# Fitting a nanobody to a helical face of a winged helix-turn-helix regulator

This site poses a problem of mixed chemistry. The target, a winged helix-turn-helix transcriptional regulator, presents helices on which hydrophobic side chains lie beside aspartates and an arginine. A binder must cover the greasy surface without stranding the charges. All structures and outcomes here are computed predictions, untested by experiment.

Target sequence: MVDRLANQVDKEARDLAVLRAVVAEGPIGIVRLSDRTDLPEHKVRYSLRMLENDGLVQPTPSGAVPADDIEDQVAAIDDGIDRLIDRIRSMQDVL

Starting nanobody: QVQLQESGGGLVQAGGSLRLSCAAAGRTLVLYDVGWFRQAPGKEREFVGTMDFLGRTTYYADSVKGRFIISRDNAKNTVYLQMNSLKPEDTAVYYCAARHFLSVKPGEYDYWGQGTQVTVSS

Computed backbone of the complex, before any changes:
């Protein structure tokens, strides 16, 4: 259970690094993303698929771009992280 | 809506060490790049060092490289600046700053602390 949670955090960190590069330099393709994030291209491709599924990026013929509503999505991500931290701290208090 | 508060400043002899803390409230710093800046009397605020939101990439001004170390403790929502081998030229008000990792304005920080005075005596 703890190892599974840690693995998920690592996956989220990779996806966020790719998202940052798309927001900063989009439209951007997999090769440049791989260079910018220092990730293998197959992991970049996987992260882009996850980010697209979450509605954070959109594919275009010129590469990935941020979703039109990225600012709303960022606020949701920030709130979600705050809630997760609060929940974890609450578990520590009960234990 | 991040509130930052520095602490740990004070008077220290040249060659000494000091550790600054920057506590954040309002929002976790997990998704924020963080940085330290300083301003000596009558001078412009200058870059000291930064760390990205992943903690992987750090950049330091040449004048402090090898002497100052930025770290963060996300569990305590706190950023640190370890200052070693201090020189009188390091005397300044030190500010911590934060920006969201998706900020489109490179090098600009949105949230700033009030500052803490560091005075290095010869």
């Amino acid at each position: 259970m703890v190892d599974r949670l840690a693995n998920q955090v690592d996956k989220e960190a990779r996806d966020l690094a790719v998202l940052r590069a798309v927001v900063a330099e989009g439209p951007i393709g997999i090769v440049r993303l791989s260079d910018r994030t220092d990730l293998p291209e197959h992991k970049v491709r996987y992260s882009l698929r996850m980010l697209e599924n979450d509605g954070l990026v959109q594919p275009t013929p010129s590469g990935a771009v941020p979703a039109d509503d990225i600012e709303d999505q960022v606020a949701a991500i920030d709130d979600g992280i705050d809630r997760l931290i609060d929940r974890i701290r609450s578990m520590q208090d009960v234990l | 809506q991040v509130q930052l508060q520095e602490s740990g400043g004070g008077l220290v002899q040249a060659g000494g060490s000091l550790r600054l803390s920057c506590a954040a409230a309002g929002r976790t710093l997990v998704l924020y790049d963080v940085g330290w800046f300083r301003q000596a009397p009558g001078k412009e605020r200058e870059f000291v060092g930064t760390m990205d939101f992943l903690g992987r990439t750090t950049y330091y001004a040449d004048s402090v490289k090898g002497r100052f170390i930025i770290s963060r403790d996300n569990a305590k929502n706190t950023v640190y600046l370890q200052m070693n081998s201090l020189k009188p030229e390091d005397t300044a008000v030190y500010y911590c700053a934060a920006r969201h990792f998706l900020s489109v304005k490179p090098g600009e920080y949105d949230y700033w602390g009030q500052g803490t005075q560091v005075t290095v005596s010869s």

Numbering is sequential along each chain, rather than by an antibody scheme. The nanobody's binding loops are CDR1, CDR2 and CDR3. Each candidate is built from, and compared with, the best design so far, called the template. Changes are always in the binder.

## CDR1 and the acidic helix

The first candidate combines R27N and T28Y in CDR1 with L54W in CDR2, and is a much poorer predicted binder. In the template, R27 forms salt bridges with the target's D78, D79 and D82, while T28 touches target I85 and L54 touches target A13. The candidate has no reliable placement. Losing the positive charge and adding bulky rings are both plausible causes.

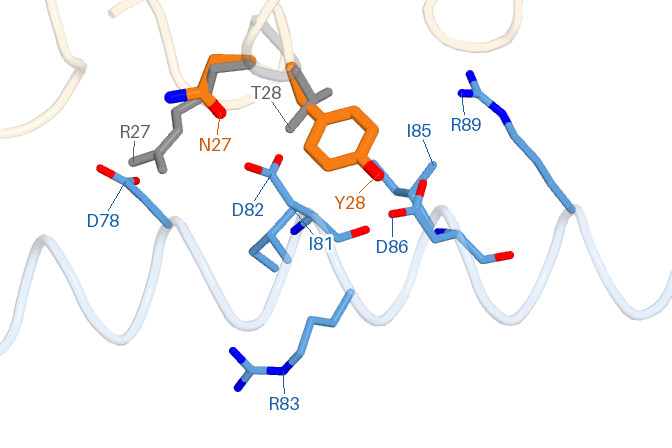
R27N and T28Y, overlaid on the template's pose near target D78, D82 and I85, with old side chains gray, new ones orange and target residues blue. Only one of the repeated predictions is pictured each time, with dashes for its possible hydrogen bonds; the discussion ignores those that don't recur across predictions.

With L31I and Y32F in CDR1 and V104A in CDR3, predicted affinity is lower. Binder L31 rests against the target's D78 and I81, whereas Y32 only grazes target D78 and V104 target V23. The new pose is uncertain, though branching closer to the backbone may make isoleucine fit less well than leucine.

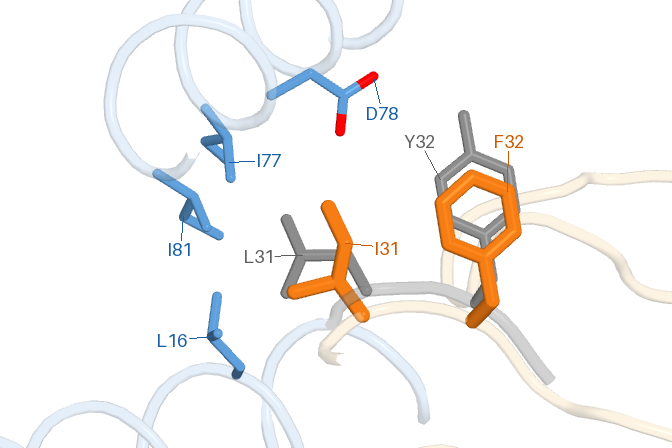
L31I and Y32F beside target L16, I77, D78 and I81.

## CDR3 and the end of the R20 helix

F101L, K105R and P106T, all in CDR3, make the modelled interaction much stronger, and this candidate becomes the template. F101 lay against the target's L16 and R20, with a backbone hydrogen bond to R20; leucine loses that bond and meets L19 and R20. K105 had no steady partner, but arginine hydrogen-bonds to the backbone of target V23 and G26 and leans on A24. Position 106 makes no lasting contact either way.

Elsewhere, binder L31 and L54 reach target L16 and T28 hydrogen-bonds to target D82, while H100 and L102 give up some packing. Arginine suits the exposed carbonyls at a helix end, but the gain belongs to the changes as a group.

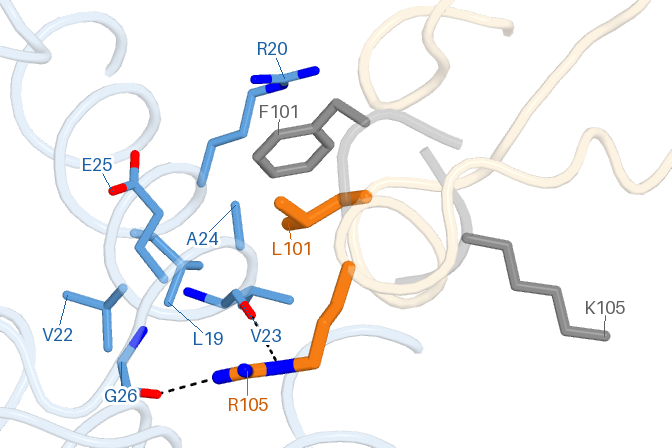
F101L and K105R with target L19, R20, V23, A24 and G26.

## The charged and polar contacts

Pairing D33S in CDR1 with R105K gives a candidate far inferior by the score, with no dependable pose. Serine cannot replace the salt bridge from D33 to the target's R20. Lysine keeps the charge at 105 but lacks arginine's broad, flat array of hydrogen-bond donors.

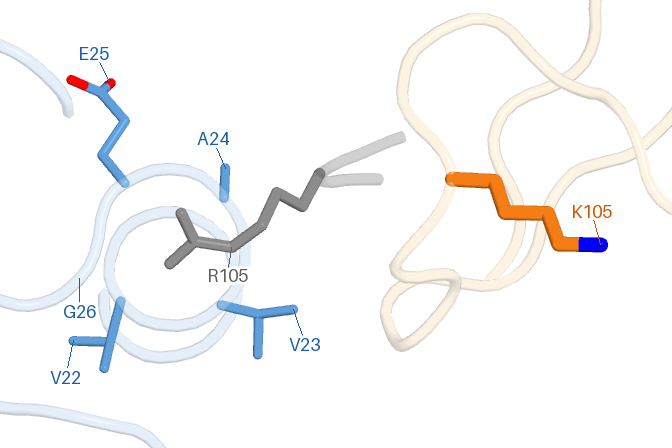
R105K overlaid on the template's pose near target V23, A24 and G26.

Predicted affinity is also much lower with D33V and the CDR3 change H100A. These remove the salt bridge to target R20 and the histidine's hydrogen bond to target D78. No convincing complex emerges, perhaps because both target charges now face nonpolar groups.

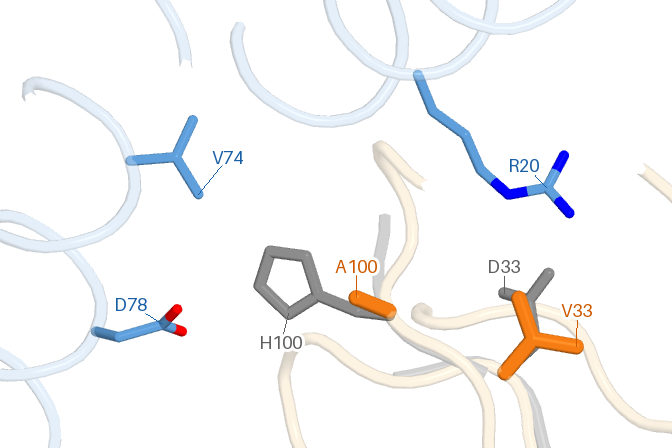
H100A and D33V overlaid on the template's pose by target R20, V74 and D78.

R27K with D33N makes the modelled interaction much weaker, and the binder's position becomes uncertain. Both changes look conservative. However, lysine is less able than arginine to span the target's D78, D79 and D82, and asparagine offers target R20 the shape of aspartate without its charge.

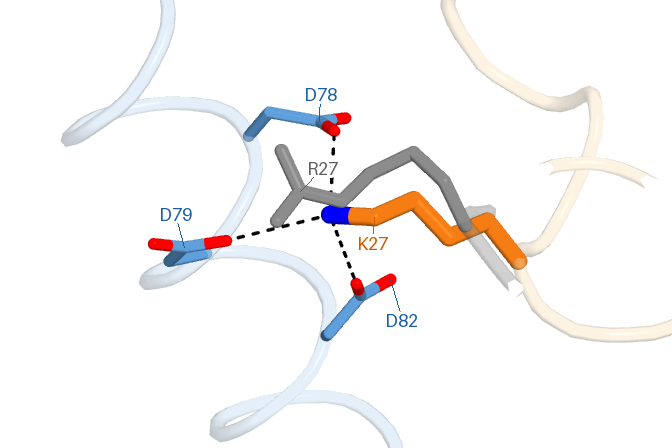
R27K near target D78, D79 and D82.

## CDR2 over L16 and R20

The candidate carrying L54A and R56Y in CDR2 is a better predicted binder, and both changes are carried forward. Alanine keeps the leucine's contacts with target L16 and A17. Tyrosine gives up the hydrogen bond from R56 to the backbone of target T37 and finds no steady replacement. Meanwhile, binder D52 gains a salt bridge to target R20, and L31 reaches target I77. A smaller residue at 54 may let the loops settle more snugly, although its effect is not isolated.

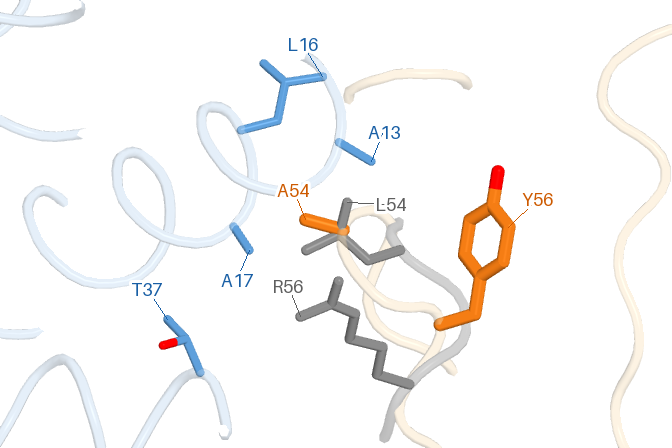
L54A and R56Y with target A13, L16, A17 and T37.

D52F and F53M together are superior by the score and join the template. Phenylalanine sacrifices the new salt bridge but still lies against target R20, whose flat guanidinium group can pair well with an aromatic ring. Binder D33 remains to balance that charge. Flexible M53 touches target L16 as well as R20, where F53 touched only R20, and L31 adds contact with target D78. Better packing may outweigh the lost ion pair.

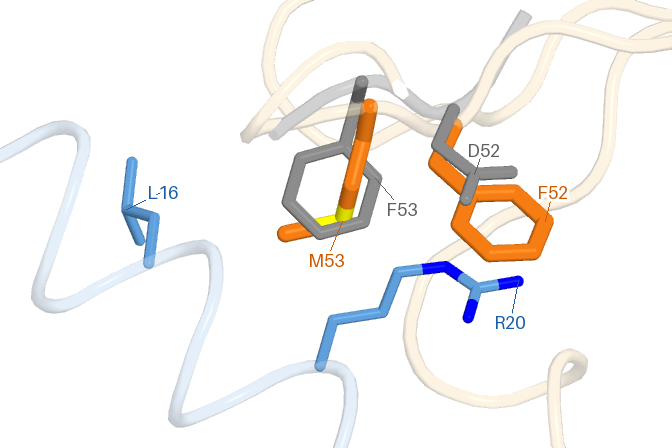
F53M and D52F against target L16 and R20.

## The hydrophobic surface under CDR1 and CDR3

With L101F and L102S, predicted affinity is much lower. Phenylalanine meets the same target residues that L101 now covers: L19, R20, V23 and V74. Serine, however, abandons L102's contacts with target I70, E71 and V74 and merely brushes V23. Binder H100 picks up target V74, while R105 loses its packing against target A24. The lost hydrophobic cover at 102 is the most visible explanation.

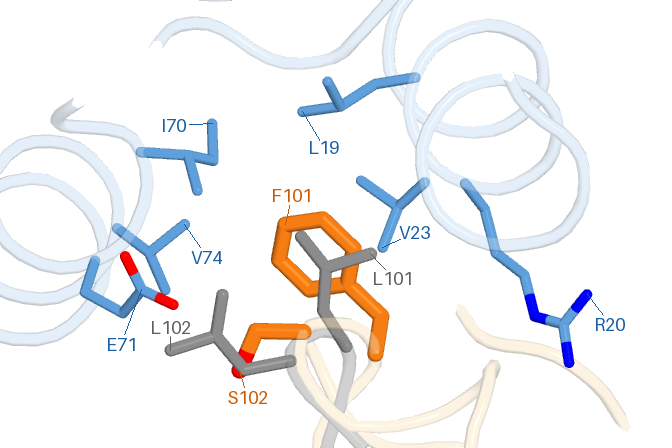
L101F and L102S among target L19, R20, V23, I70, E71 and V74.

V30A, L31G and F52L yield a far poorer predicted binder that cannot be placed reliably. In the template, V30 covers target I81, L31 nestles among target L16, I77, D78 and I81, and F52 covers target R20. Every change shrinks a contacting side chain, and glycine probably also loosens CDR1.

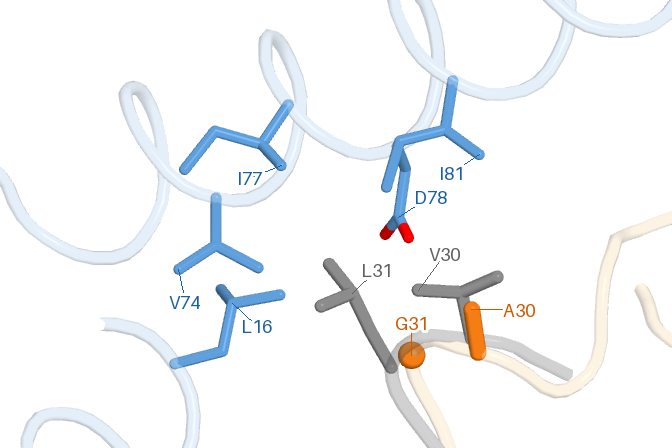
L31G and V30A overlaid on the template's pose near target L16, I77, D78 and I81.

The modelled interaction gets much weaker with F52I, V104I and R105K. Isoleucine at 52 still reaches target R20, though without a ring. At 104, contact with target R20 and A24 survives but V23 is lost. K105 stays against target A24 without the backbone hydrogen bonds, and binder T28 leaves target I85. Similar side chains evidently need not make equivalent contacts.

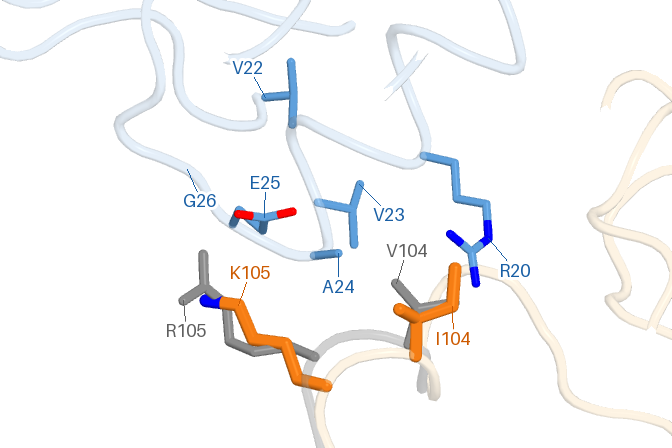
R105K and V104I beside target R20, V23, A24 and G26.

L31Y with F52V is far inferior by the score and has no trustworthy pose. Tyrosine may be too large and polar for the leucine's niche between target L16, I77 and I81, while valine offers target R20 much less surface than phenylalanine does.

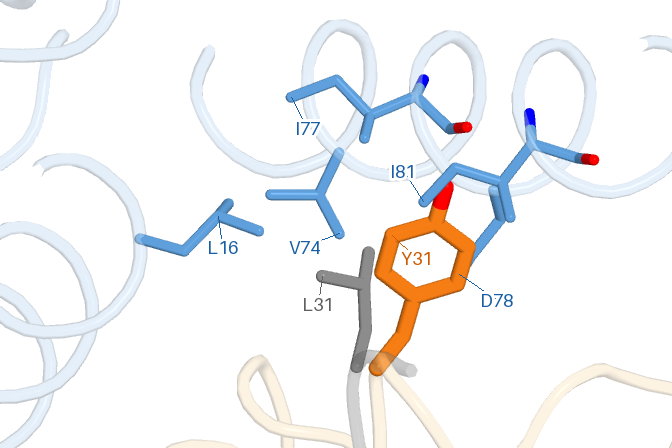
L31Y overlaid on the template's pose among target L16, I77, D78 and I81.

Combining L102Y with R105K leaves predicted affinity much lower. Tyrosine retains target E71 but loses the hydrophobic I70 and V74, so extra size brings no extra cover. Lysine only skims target V23, A24 and G26, without arginine's hydrogen bonds.

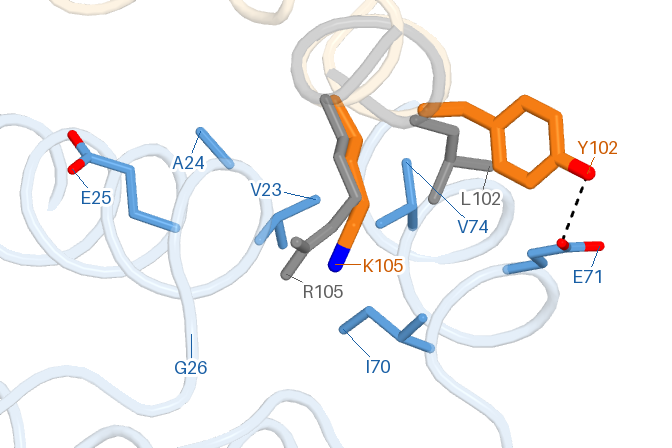
L102Y and R105K with target V23, A24, G26, I70, E71 and V74.

The V30P and L101K candidate is a much poorer predicted binder, with no settled binding mode. Proline may distort the loop where V30 meets target I81. Lysine would put a positive charge on the target's hydrophobic L19, V23 and V74, beside the already positive R20.

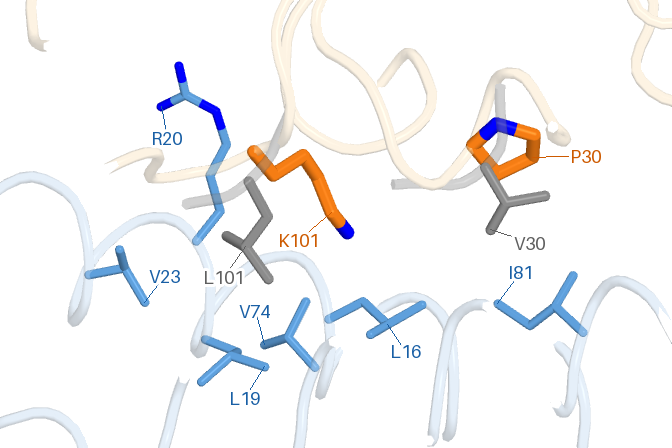
L101K and V30P overlaid on the template's pose near target L19, R20, V23, V74 and I81.

L31K, D33N and L102F make the modelled interaction far weaker, again without a credible pose. Lysine might pair with target D78, but it replaces a leucine whose other partners are hydrophobic. Asparagine removes the salt bridge to target R20, and phenylalanine reshapes the contact with target I70, E71 and V74. Their separate effects cannot be read here.

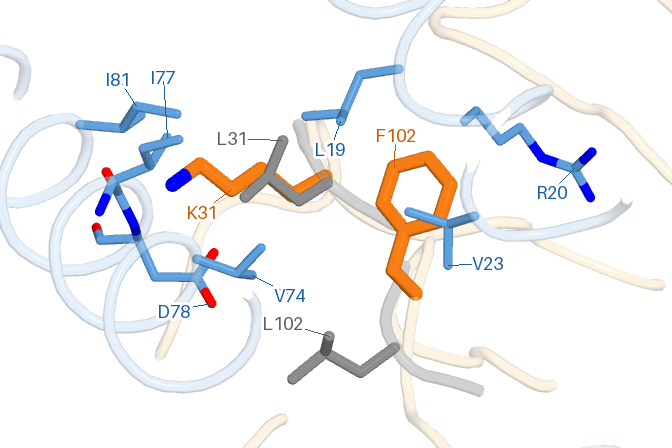
L102F and L31K overlaid on the template's pose near target V23, V74, I77, D78 and I81.

## The rim around A24 and G26

T57I in CDR2 with R105G is inferior by the score. T57 only grazed target R36; isoleucine now rests on target T37, and binder Y56 reaches target L39. Glycine, though, loses the hydrogen bonds to target V23 and G26 and scarcely meets A24. The added peripheral packing apparently does not compensate.

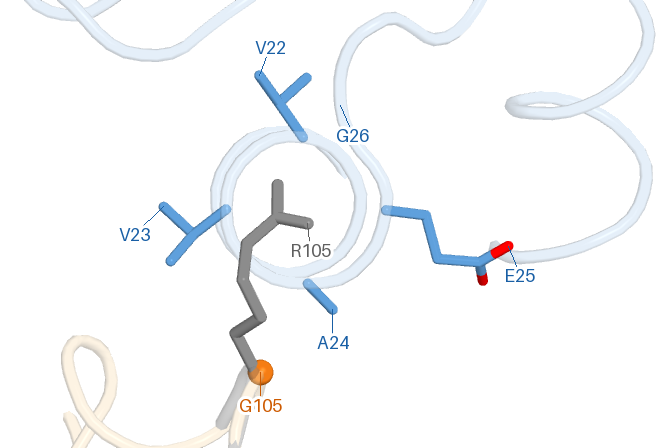
R105G beside target V23, A24, E25 and G26.

With A54L, L101F and R105G, predicted affinity is much lower. Leucine at 54 touches target A13 and L16 instead of L16 and A17, and binder L31 loses target I77, consistent with a looser fit. F101 keeps the leucine's partners, while G105 makes no steady contact.

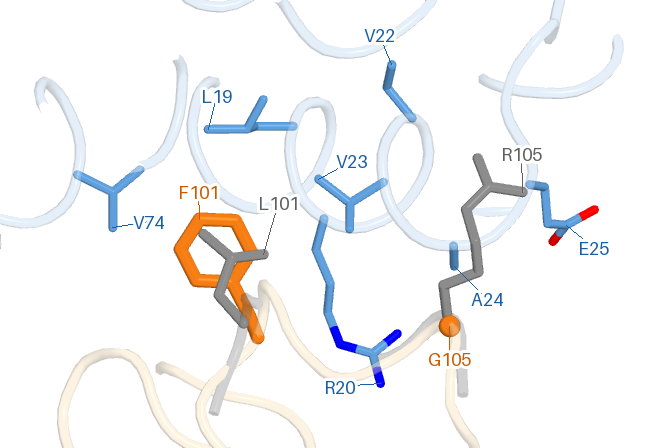
L101F and R105G with target L19, R20, V23, A24 and V74.

F52D, L101F and R105K produce a far poorer predicted binder. Aspartate restores a salt bridge to target R20, F101 keeps the same partners, and binder L102 gains target V23. K105 retains target A24 but loses the backbone hydrogen bonds. Those bonds and the ring at 52 may matter more than the recovered ion pair.

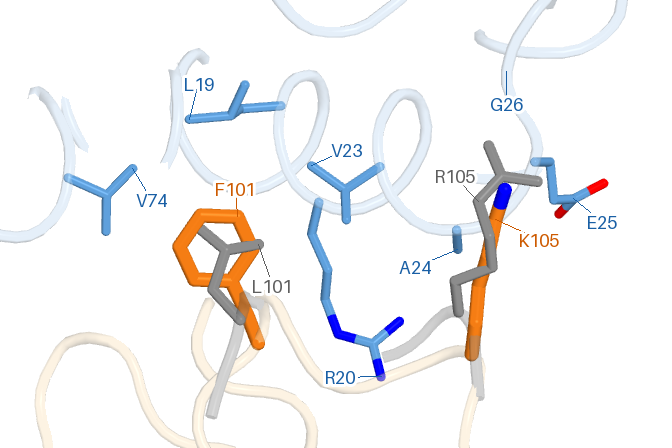
L101F and R105K near target L19, R20, V23, A24, G26 and V74.

## What this target wants

The best design overall carries D52F, F53M, L54A, R56Y, F101L, K105R and P106T. It is a far better predicted binder than the start, and its interface is modelled with confidence.

Final nanobody: QVQLQESGGGLVQAGGSLRLSCAAAGRTLVLYDVGWFRQAPGKEREFVGTMFMAGYTTYYADSVKGRFIISRDNAKNTVYLQMNSLKPEDTAVYYCAARHLLSVRTGEYDYWGQGTQVTVSS

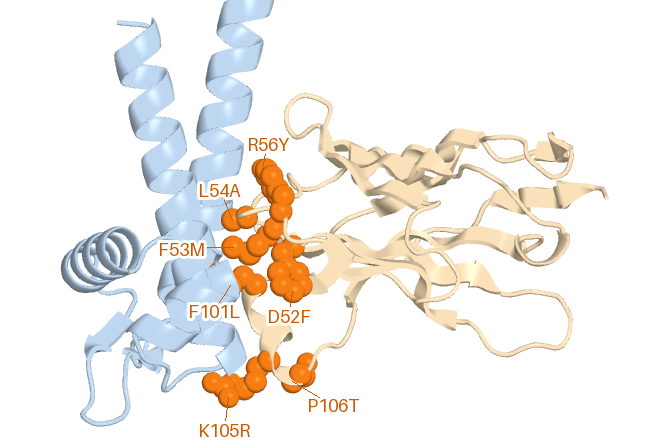
The final complex, with the target pale blue, the binder pale orange and side chains that differ from the start as orange spheres.

Because changes always come in groups, preferences at single positions are inferences. The predictions favor a core of medium-sized aliphatic side chains: binder V30 and L31 around target I81, with L31 extending to L16 and I77; L101 on target L19, V23 and V74; L102 on target I70 and V74; and V104 on target V23 and A24. In CDR2, they favor a ring at 52 against target R20, flexible methionine at 53 and small alanine at 54 over target L16.

Around this core, they favor specific polar partners: arginine at 27 for the target's aspartate cluster, aspartate at 33 for target R20, histidine at 100 for target D78, and arginine at 105 for the backbone of target V23 and G26.

The predictions argue against neutralizing binder D33, replacing R27 or R105 even with lysine, and putting charged, very small or aromatic side chains in place of L31, L101 or L102. They also suggest that a further salt bridge to target R20 is not worth giving up good packing.